# Mutating a minibinder against a MarR family regulator

The target is a MarR family transcriptional regulator, one of a widespread group of bacterial DNA-binding proteins. The site is mostly helical, with some loop residues, and mixes hydrophobic side chains with polar and charged ones.

Target sequence: MSTTGATGRPSGSTAEQQTGRAPDERPVGYWLKLVDRLIDQSFDDVFHRTGLTRRHWQVLNMIRDGVGDATTVDSVLSPFTAVGGSGPAGQAAGVSAEIADLQARGWVTQVGARWEVTVAGQHAYHDLLDAVSVSREQLAEGISREQYEQTIATLEQMARNLGWSPGR

Starting minibinder, 88 residues: MEKSLEERFQEGLEALLENGMSEDLVDFIEDFLSQDEEYVEAFVKSKQAAIEHGEDEEEGIEIFVIVIRNFFENNLSFFSEEVLELFE

Modelled complex:
């Protein structure tokens, strides 16, 4: 006899005068996965606005930093792609498709066997870097330094509780 | 006789650090790669491949550092040390 489900939570209708409302009841794992995906998507969106991908950004940076030979890049990254094709190296074919796209835009040019960034490519790099910075500022909007520091401290404590320790 | 995989792993991480990669990124790379021995093996092989493409070992290590930094750091949108400046 008897069962009474506690199916309803009283709806509180209170005016809050502070900076935040009570958090959603969703667990922390939901928020970690959601924020991680949204950060990643926000980064990709910077490049997608101009018909580029994150791979183009990585290749442009690498050539700008002085590694301009696709064969060298493929050789250095191939052990990672052989393992499973996931992670930072990705599963894409070598970088020649991205280089061809950057060349078609006039951002890289071949000097002998090596690729180099043109003056136009340096301007494009700085424009993309600025767009990345704008995207990062959007994340920080409405978050105080104190809130950020408390969040980081909490995440670090959770990591330590699960067996992580700082690097050396 | 040969250096162990772990010794070669640590040498590779030290090479990144000594050539200007931030400690936070090196620590992240160590944590990430340590999830699976095959990732550690790939890292060690990647360093060797880079050395073979340089005119000498020092140039090969520079190649290694540049490639690894760009594929880890430029793949991780909010990992940069500069993110801390957003909250000044």
């Amino acid at each position: 006899m008897s069962t009474t489900g506690a199916t309803g939570r009283p709806s509180g209708s209170t005016a809050e005068q502070q900076t935040g409302r009570a958090p959603d009841e969703r667990p922390v794992g939901y928020w970690l996965k959601l924020v991680d995906r949204l950060i990643d998507q926000s980064f990709d969106d910077v490049f997608h606005r101009t018909g580029l991908t994150r791979r183009h950004w990585q290749v442009l940076n690498m050539i700008r930093d002085g590694v301009g030979d696709a064969t060298t890049v493929d050789s250095v990254l191939s052990p990672f792609t052989a393992v499973g094709g996931s992670g930072p190296a990705g599963q894409a074919a070598g970088v020649s498709a991205e280089i061809a796209d950057l060349q078609a835009r006039g951002w890289v040019t071949q000097v002998g066997a090596r690729w180099e960034v043109t003056v136009a490519g340096q301007h494009a790099y700085h424009d993309l870097l600025d767009a990345v910075s704008v995207s990062r500022e959007q994340l920080a909007e409405g978050i105080s330094r104190e809130q950020y520091e408390q969040t980081i401290a909490t995440l670090e404590q959770m990591a330590r509780n699960l067996g992580w320790s700082p690097g050396r | 006789m040969e250096k162990s995989l772990e010794e070669r792993f640590q040498e590779g991480l030290e090479a990144l650090l000594e050539n200007g990669m931030s400690e936070d990124l090196v620590d992240f790379i160590e944590d990430f790669l340590s999830q699976d021995e095959e990732y550690v093996e790939a890292f060690v092989k990647s360093k060797q491949a880079a050395i073979e493409h340089g005119e000498d070992e020092e140039e090969g290590i520079e190649i290694f550092v540049i490639v690894i930094r760009n594929f880890f750091e430029n793949n991780l949108s909010f990992f940069s040390e500069e993110v801390l400046e957003l909250f000044e």

All structures here are computed, and every verdict on binding is a prediction from a modelled interface, not a measurement.

In the starting model, binder helix 3 lies along the target from Thr71 to Val83, helix 4 reaches from target Arg54 to Pro88, and helix 5 meets a patch around target Ala140 and Tyr148. Each variant is made from the current lead, which at first is the starting design.

## Asp31 to Trp and Phe78 to Leu

Changing binder Asp31 to Trp and Phe78 to Leu gives a variant that scores level with the current lead, and it is not kept. On helix 2, the tryptophan trades a hydrogen bond to target Trp164 for packing against it, perhaps an even exchange. Loop position 78 has no stable partner with either side chain.

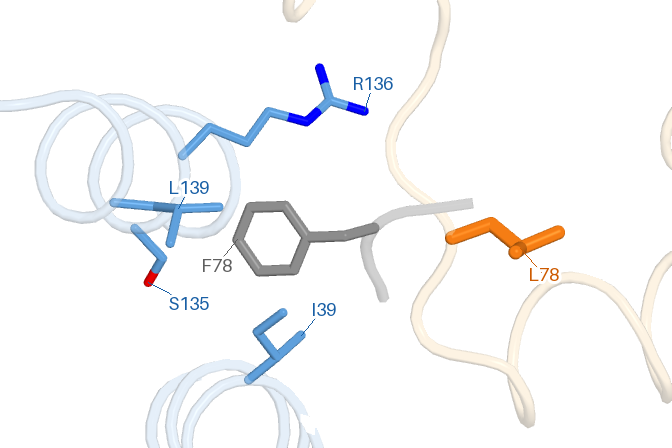
Binder Phe78 to Leu, with the old side chain gray, the new one orange and target Ile39, Ser135, Arg136 and Leu139 blue. Here and below, any dashes link polar atoms that lie close in one sampled model; the text goes by what most predictions agree on, which may be fewer bonds.

## His53 to Tyr

With His53 to Tyr on helix 3, the binder scores below the current lead. Both rings rest against target Thr71, Thr72 and Ser75 and hydrogen bond to Ser75, but tyrosine loses the hydrogen bond to Thr72. The compact imidazole probably fits these neighbouring hydroxyl-bearing residues better, and it stays.

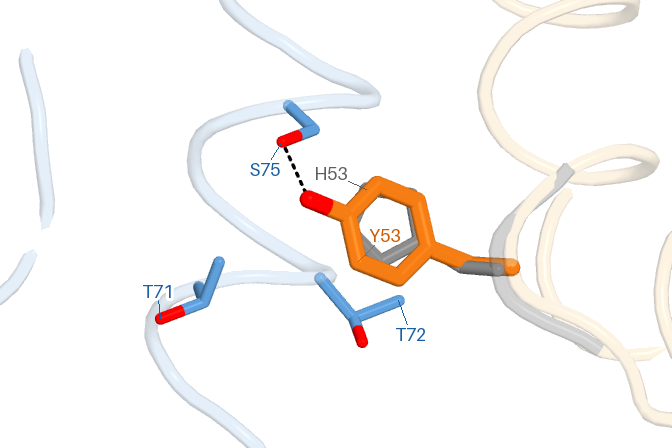
Binder His53 to Tyr beside target Thr71, Thr72 and Ser75.

## Ala42 to Leu and Phe71 to Val

Together, Ala42 to Leu and Phe71 to Val make the binder far less likely to bind, by the model. On helix 3, Leu42 keeps target Pro79 but loses Phe80. On helix 4, Val71 gives up target Gln58 and Leu77 and touches Phe80 instead. Crowding at 42 or lost reach at 71 could be responsible, and neither mutation is retained.

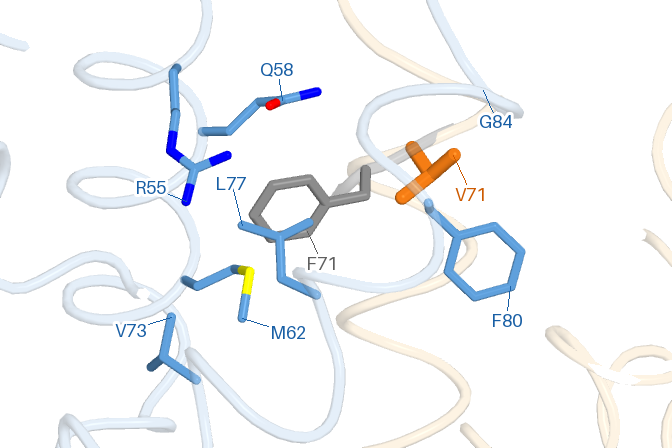
Binder Phe71 to Val among target residues including Gln58, Met62, Leu77 and Phe80.

## Phe87 to Ile

The variant with Phe87 to Ile, on binder helix 5, scores about the same as the current lead and is set aside. Isoleucine still covers target Ala140, Arg145 and Tyr148, though it no longer reaches Ile143. This patch seems to accept a hydrophobic side chain without needing a ring.

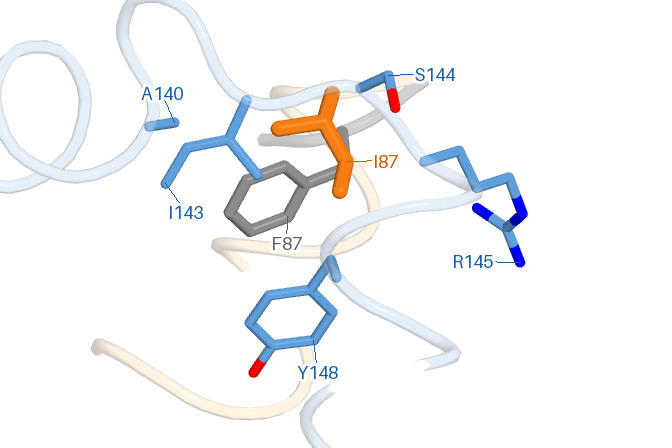
Binder Phe87 to Ile with target Ala140, Ile143, Ser144, Arg145 and Tyr148.

## Val67 to Tyr

Mutating binder Val67 to Tyr, on helix 4, drops the score far below the current lead. Valine sits against the hydrophobic target residues Met62, Val76 and Leu77. Tyrosine keeps these and adds Phe80, but its neighbours lose packing: binder Ser46 with target Val76, binder Asn70 with target Met62, and binder Phe71 with target Leu77. The large ring probably wedges the surfaces apart, and valine stays.

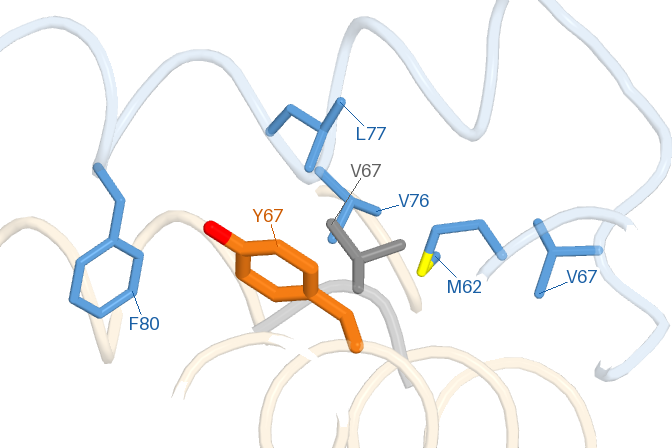
Binder Val67 to Tyr with the target's Met62, Val67, Val76, Leu77 and Phe80.

## Phe78 to Asp

By the model, Phe78 to Asp leaves the binder about as likely to bind, so the current lead stands. Where phenylalanine had no lasting contact, aspartate forms a salt bridge with target Arg136. An ion pair on a loop may only just repay the cost of shedding water.

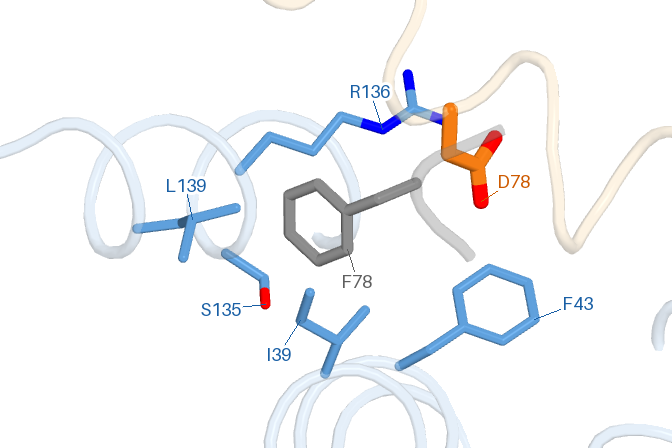
Binder Phe78 to Asp near target Ile39, Phe43, Ser135, Arg136 and Leu139.

## Asn74 to Asp

Asn74 to Asp, on binder helix 4, scores on a par with the current lead and is not adopted. Asparagine leans on target Trp57, whereas aspartate only grazes target Phe43, Arg54, Trp57 and Gln58. The new charge forms no salt bridge with Arg54, and the lost packing appears to matter little here.

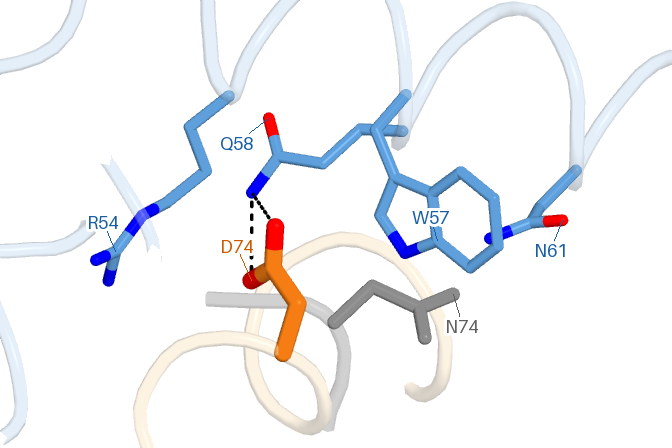
Binder Asn74 to Asp with target Arg54, Trp57, Gln58 and Asn61.

## Ser46 to Ile and Phe71 to Trp

A binder carrying Ser46 to Ile and Phe71 to Trp scores below the current lead and is dropped. Ser46, on helix 3, hydrogen bonds to the backbone of target Val76; isoleucine has no hydroxyl and lies against target Pro79 and Phe80 instead. Binder Trp71 leaves target Gln58 and Leu77 for Phe80, while binder Phe43 loses its hold on that ring. Both the missing hydrogen bond and crowding around target Phe80 are plausible causes.

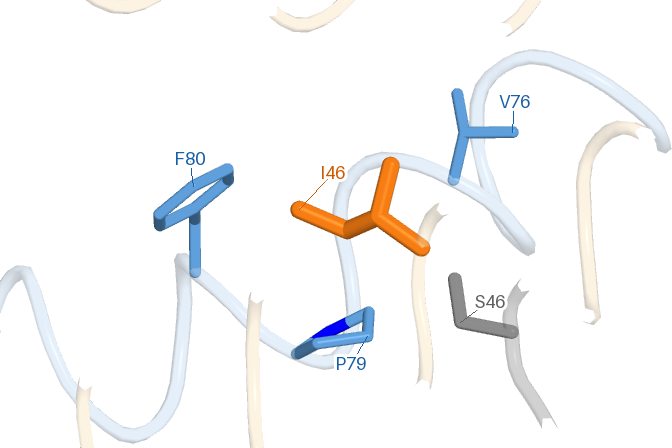
Binder Ser46 to Ile beside target Val76, Pro79 and Phe80.

## Phe43 to Ile

With Phe43 to Ile on helix 3, the binder scores above the current lead and takes its place. Old and new side chains both touch target Phe80, so the contacts do not explain the gain. The smaller side chain may let the surrounding binder residues settle more comfortably around that ring.

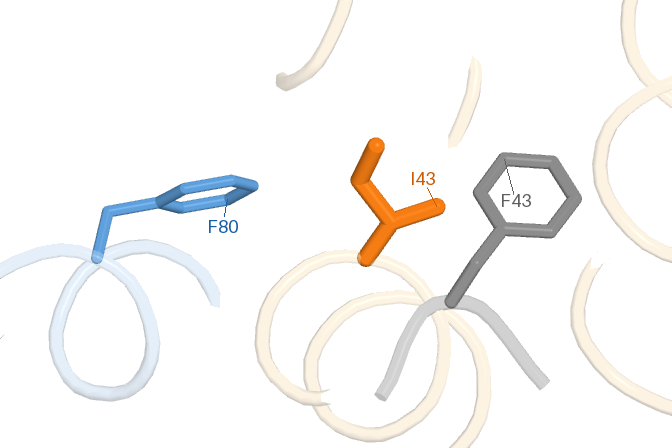
Binder Phe43 to Ile beside target Phe80.

## Phe71 to His

Changing binder Phe71 to His leaves the score essentially unchanged, and phenylalanine stays. In the current lead, which now carries Ile43, Phe71 is modelled against target Phe80, and histidine keeps that contact. A flat ring of roughly similar size seems to serve even when it is more polar.

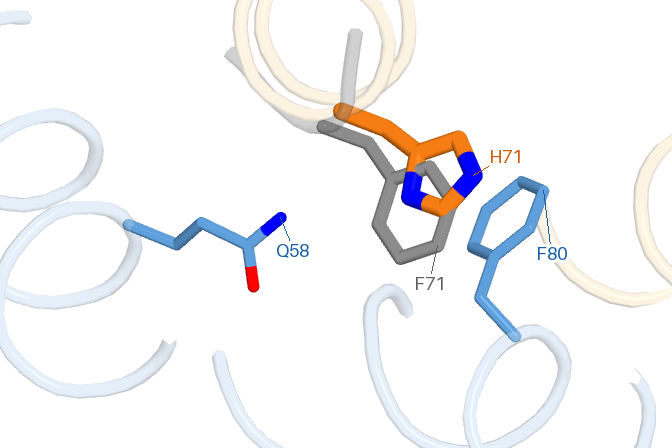
Binder Phe71 to His with target Gln58 and Phe80.

## Glu38 to Lys and Asn75 to Gly

The pair Glu38 to Lys and Asn75 to Gly makes the binder more likely to bind, by the model, and both join Ile43 in the current lead. Position 38, on helix 3, only brushes target Val83 with either charge. At the end of helix 4, Asn75 had only a glancing contact with target Asp40 in the preceding lead, whereas the Gly75 backbone hydrogen bonds to target Arg54. Binder Asn74 also gains packing against target Asn61. Glycine's conformational freedom may help present the backbone to the arginine, but the charge reversal could contribute too.

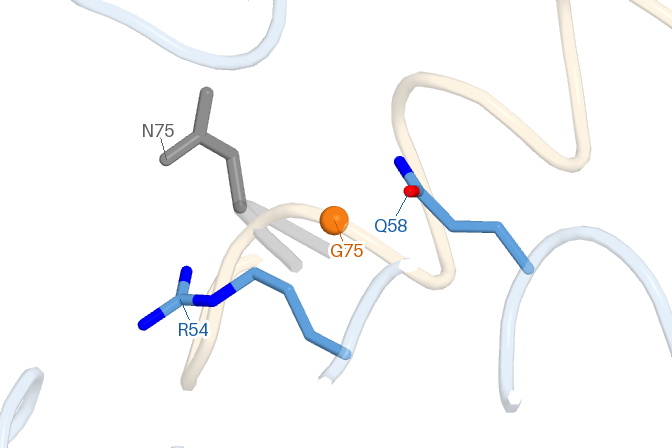
Binder Asn75 to Gly with target Arg54 and Gln58, the old binder superposed on the new pose.

## Asp31 to Glu and Gln48 to Glu

With Asp31 to Glu and Gln48 to Glu, the binder scores level with the current lead, and neither is carried forward. The longer Glu31 keeps the hydrogen bond to target Trp164 and adds packing against it. Position 48, on helix 3, has no settled target contact before or after.

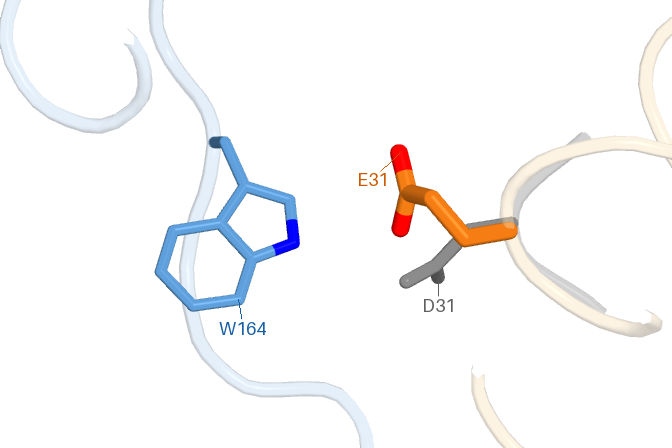
Binder Asp31 to Glu beside target Trp164.

## Tyr39 to Leu

Tyr39 to Leu, on binder helix 3, scores much like the current lead, which is retained. Tyrosine touches target Phe80 and Val83 in this background, while leucine keeps only Val83. Other binder residues also cover Phe80, which may make the loss easy to absorb.

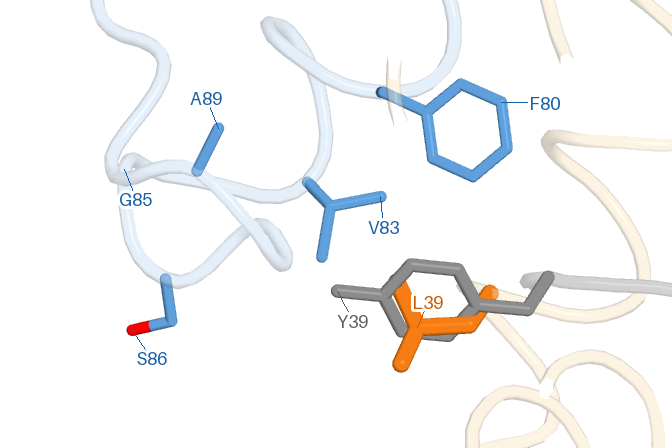
Binder Tyr39 to Leu with target Phe80, Val83, Gly85, Ser86 and Ala89.

## Ala50 to Phe and Val83 to Tyr

Mutating binder Ala50 to Phe and Val83 to Tyr gives a variant that scores far below the current lead and is discarded. Beforehand, Ala50 on helix 3 just reaches target Val76, and binder Val83 on helix 5 skims target Tyr148. The variant cannot be placed reliably on the target, so its contacts are unknown. Either ring might overfill the interface or disturb the binder's own fold.

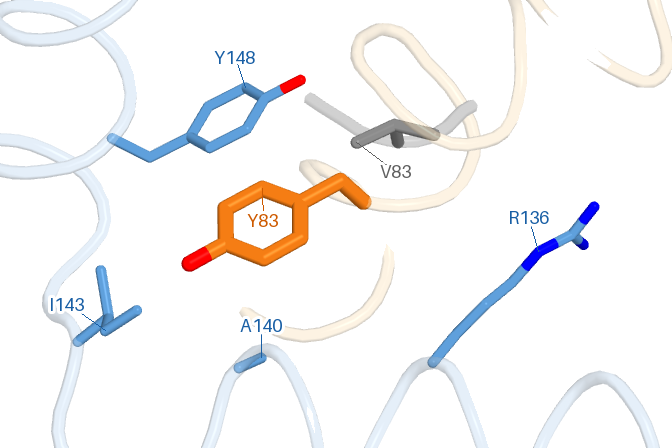
Binder Val83 to Tyr with target Arg136, Ala140, Ile143 and Tyr148.

## Gln10 to Tyr and Phe78 to Glu

Combining Gln10 to Tyr with Phe78 to Glu leaves the binder much less likely to bind, by the model, and neither is kept. Gln10, on helix 1, hardly meets target Arg168, but binder Phe78 now nestles against target Ile39, Arg136 and Leu139. A charge in that largely hydrophobic patch could be costly; aspartate was tolerated earlier, when Phe78 was not yet engaged. The variant's placement is too uncertain to confirm this, and Tyr10 may share the blame.

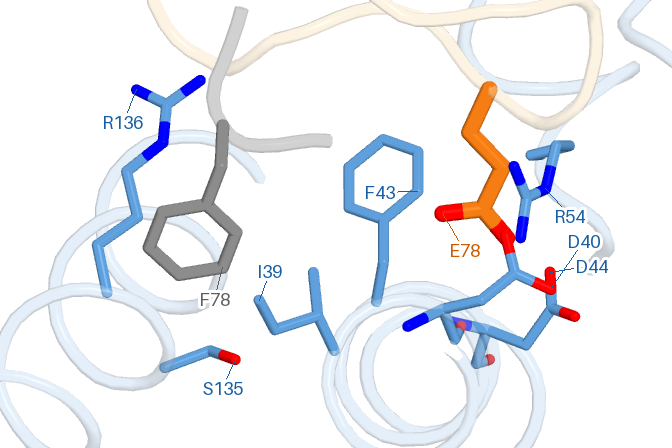
Binder Phe78 to Glu, superposed on the earlier design's pose, near target residues including Ile39, Asp40, Phe43 and Arg136.

## Ser46 to Ile and Phe71 to Leu

The variant with binder Ser46 to Ile and Phe71 to Leu scores far below the current lead and is not taken further. In the lead, Ser46 hydrogen bonds to the backbone of target Val76. Binder Phe71 lies against target Leu77, Phe80 and Pro88, and its backbone hydrogen bonds to target Gln58. No dependable arrangement emerges for the variant. Both variants containing Ile46 fall back, which hints that the serine matters, but each also changes position 71.

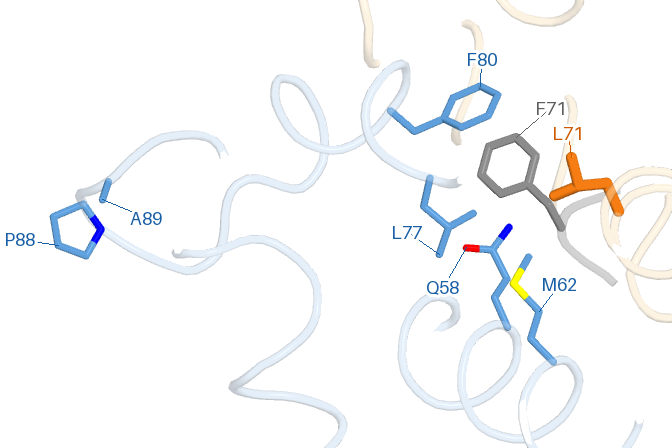
Binder Phe71 to Leu among target residues including Gln58, Leu77, Phe80 and Pro88.

## The final design: Glu38 to Lys, Phe43 to Ile and Asn75 to Gly

The best design overall carries Glu38 to Lys, Phe43 to Ile and Asn75 to Gly. It scores above the starting design, and its interface is predicted with confidence.

Final sequence: MEKSLEERFQEGLEALLENGMSEDLVDFIEDFLSQDEKYVEAIVKSKQAAIEHGEDEEEGIEIFVIVIRNFFENGLSFFSEEVLELFE

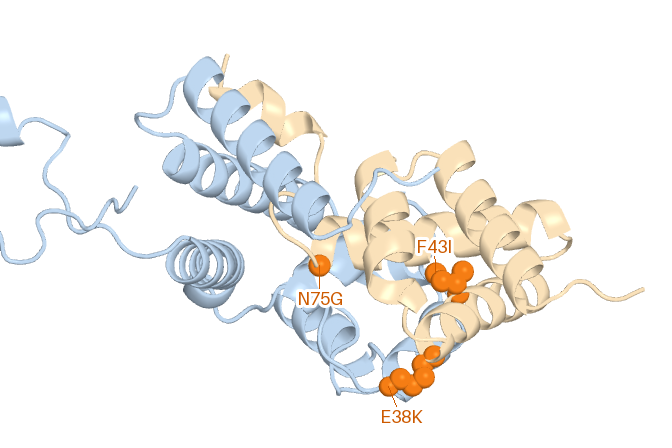
The final complex, with the target pale blue, the binder pale orange and the side chains that differ from the start as orange spheres.

## What the predictions favor against this target

The modelled interface centres on binder helices 3 and 4 enclosing target Val76, Leu77, Pro79 and Phe80. Here the predictions favor moderately sized hydrophobic side chains: isoleucine over phenylalanine at binder position 43, and valine strongly over tyrosine at 67. Position 71 accepts phenylalanine or histidine. Valine, leucine and tryptophan there appear only in lower-scoring double mutants, as do bulky replacements for binder Ala42, Ala50 and Val83, so the case for avoiding each is suggestive.

Around this core, the predictions favor compact polar groups. Binder His53 suits target Thr72 and Ser75, and binder Ser46 is probably worth keeping for its bond to the target backbone. Binder Gly75, whose backbone meets target Arg54, is favored together with Lys38. Binder Arg69 and Asn70 engage target Asp65 in both the starting and final models, though neither is tested.

The edges are more tolerant: binder position 87 takes phenylalanine or isoleucine, 39 takes tyrosine or leucine, and added packing at 31 brings no evident gain. Once binder Phe78 is seated against target Ile39 and Leu139, keeping it hydrophobic looks safer. Above all, the predictions argue against adding bulk to the core or giving up a well-placed hydrogen bond for a larger side chain.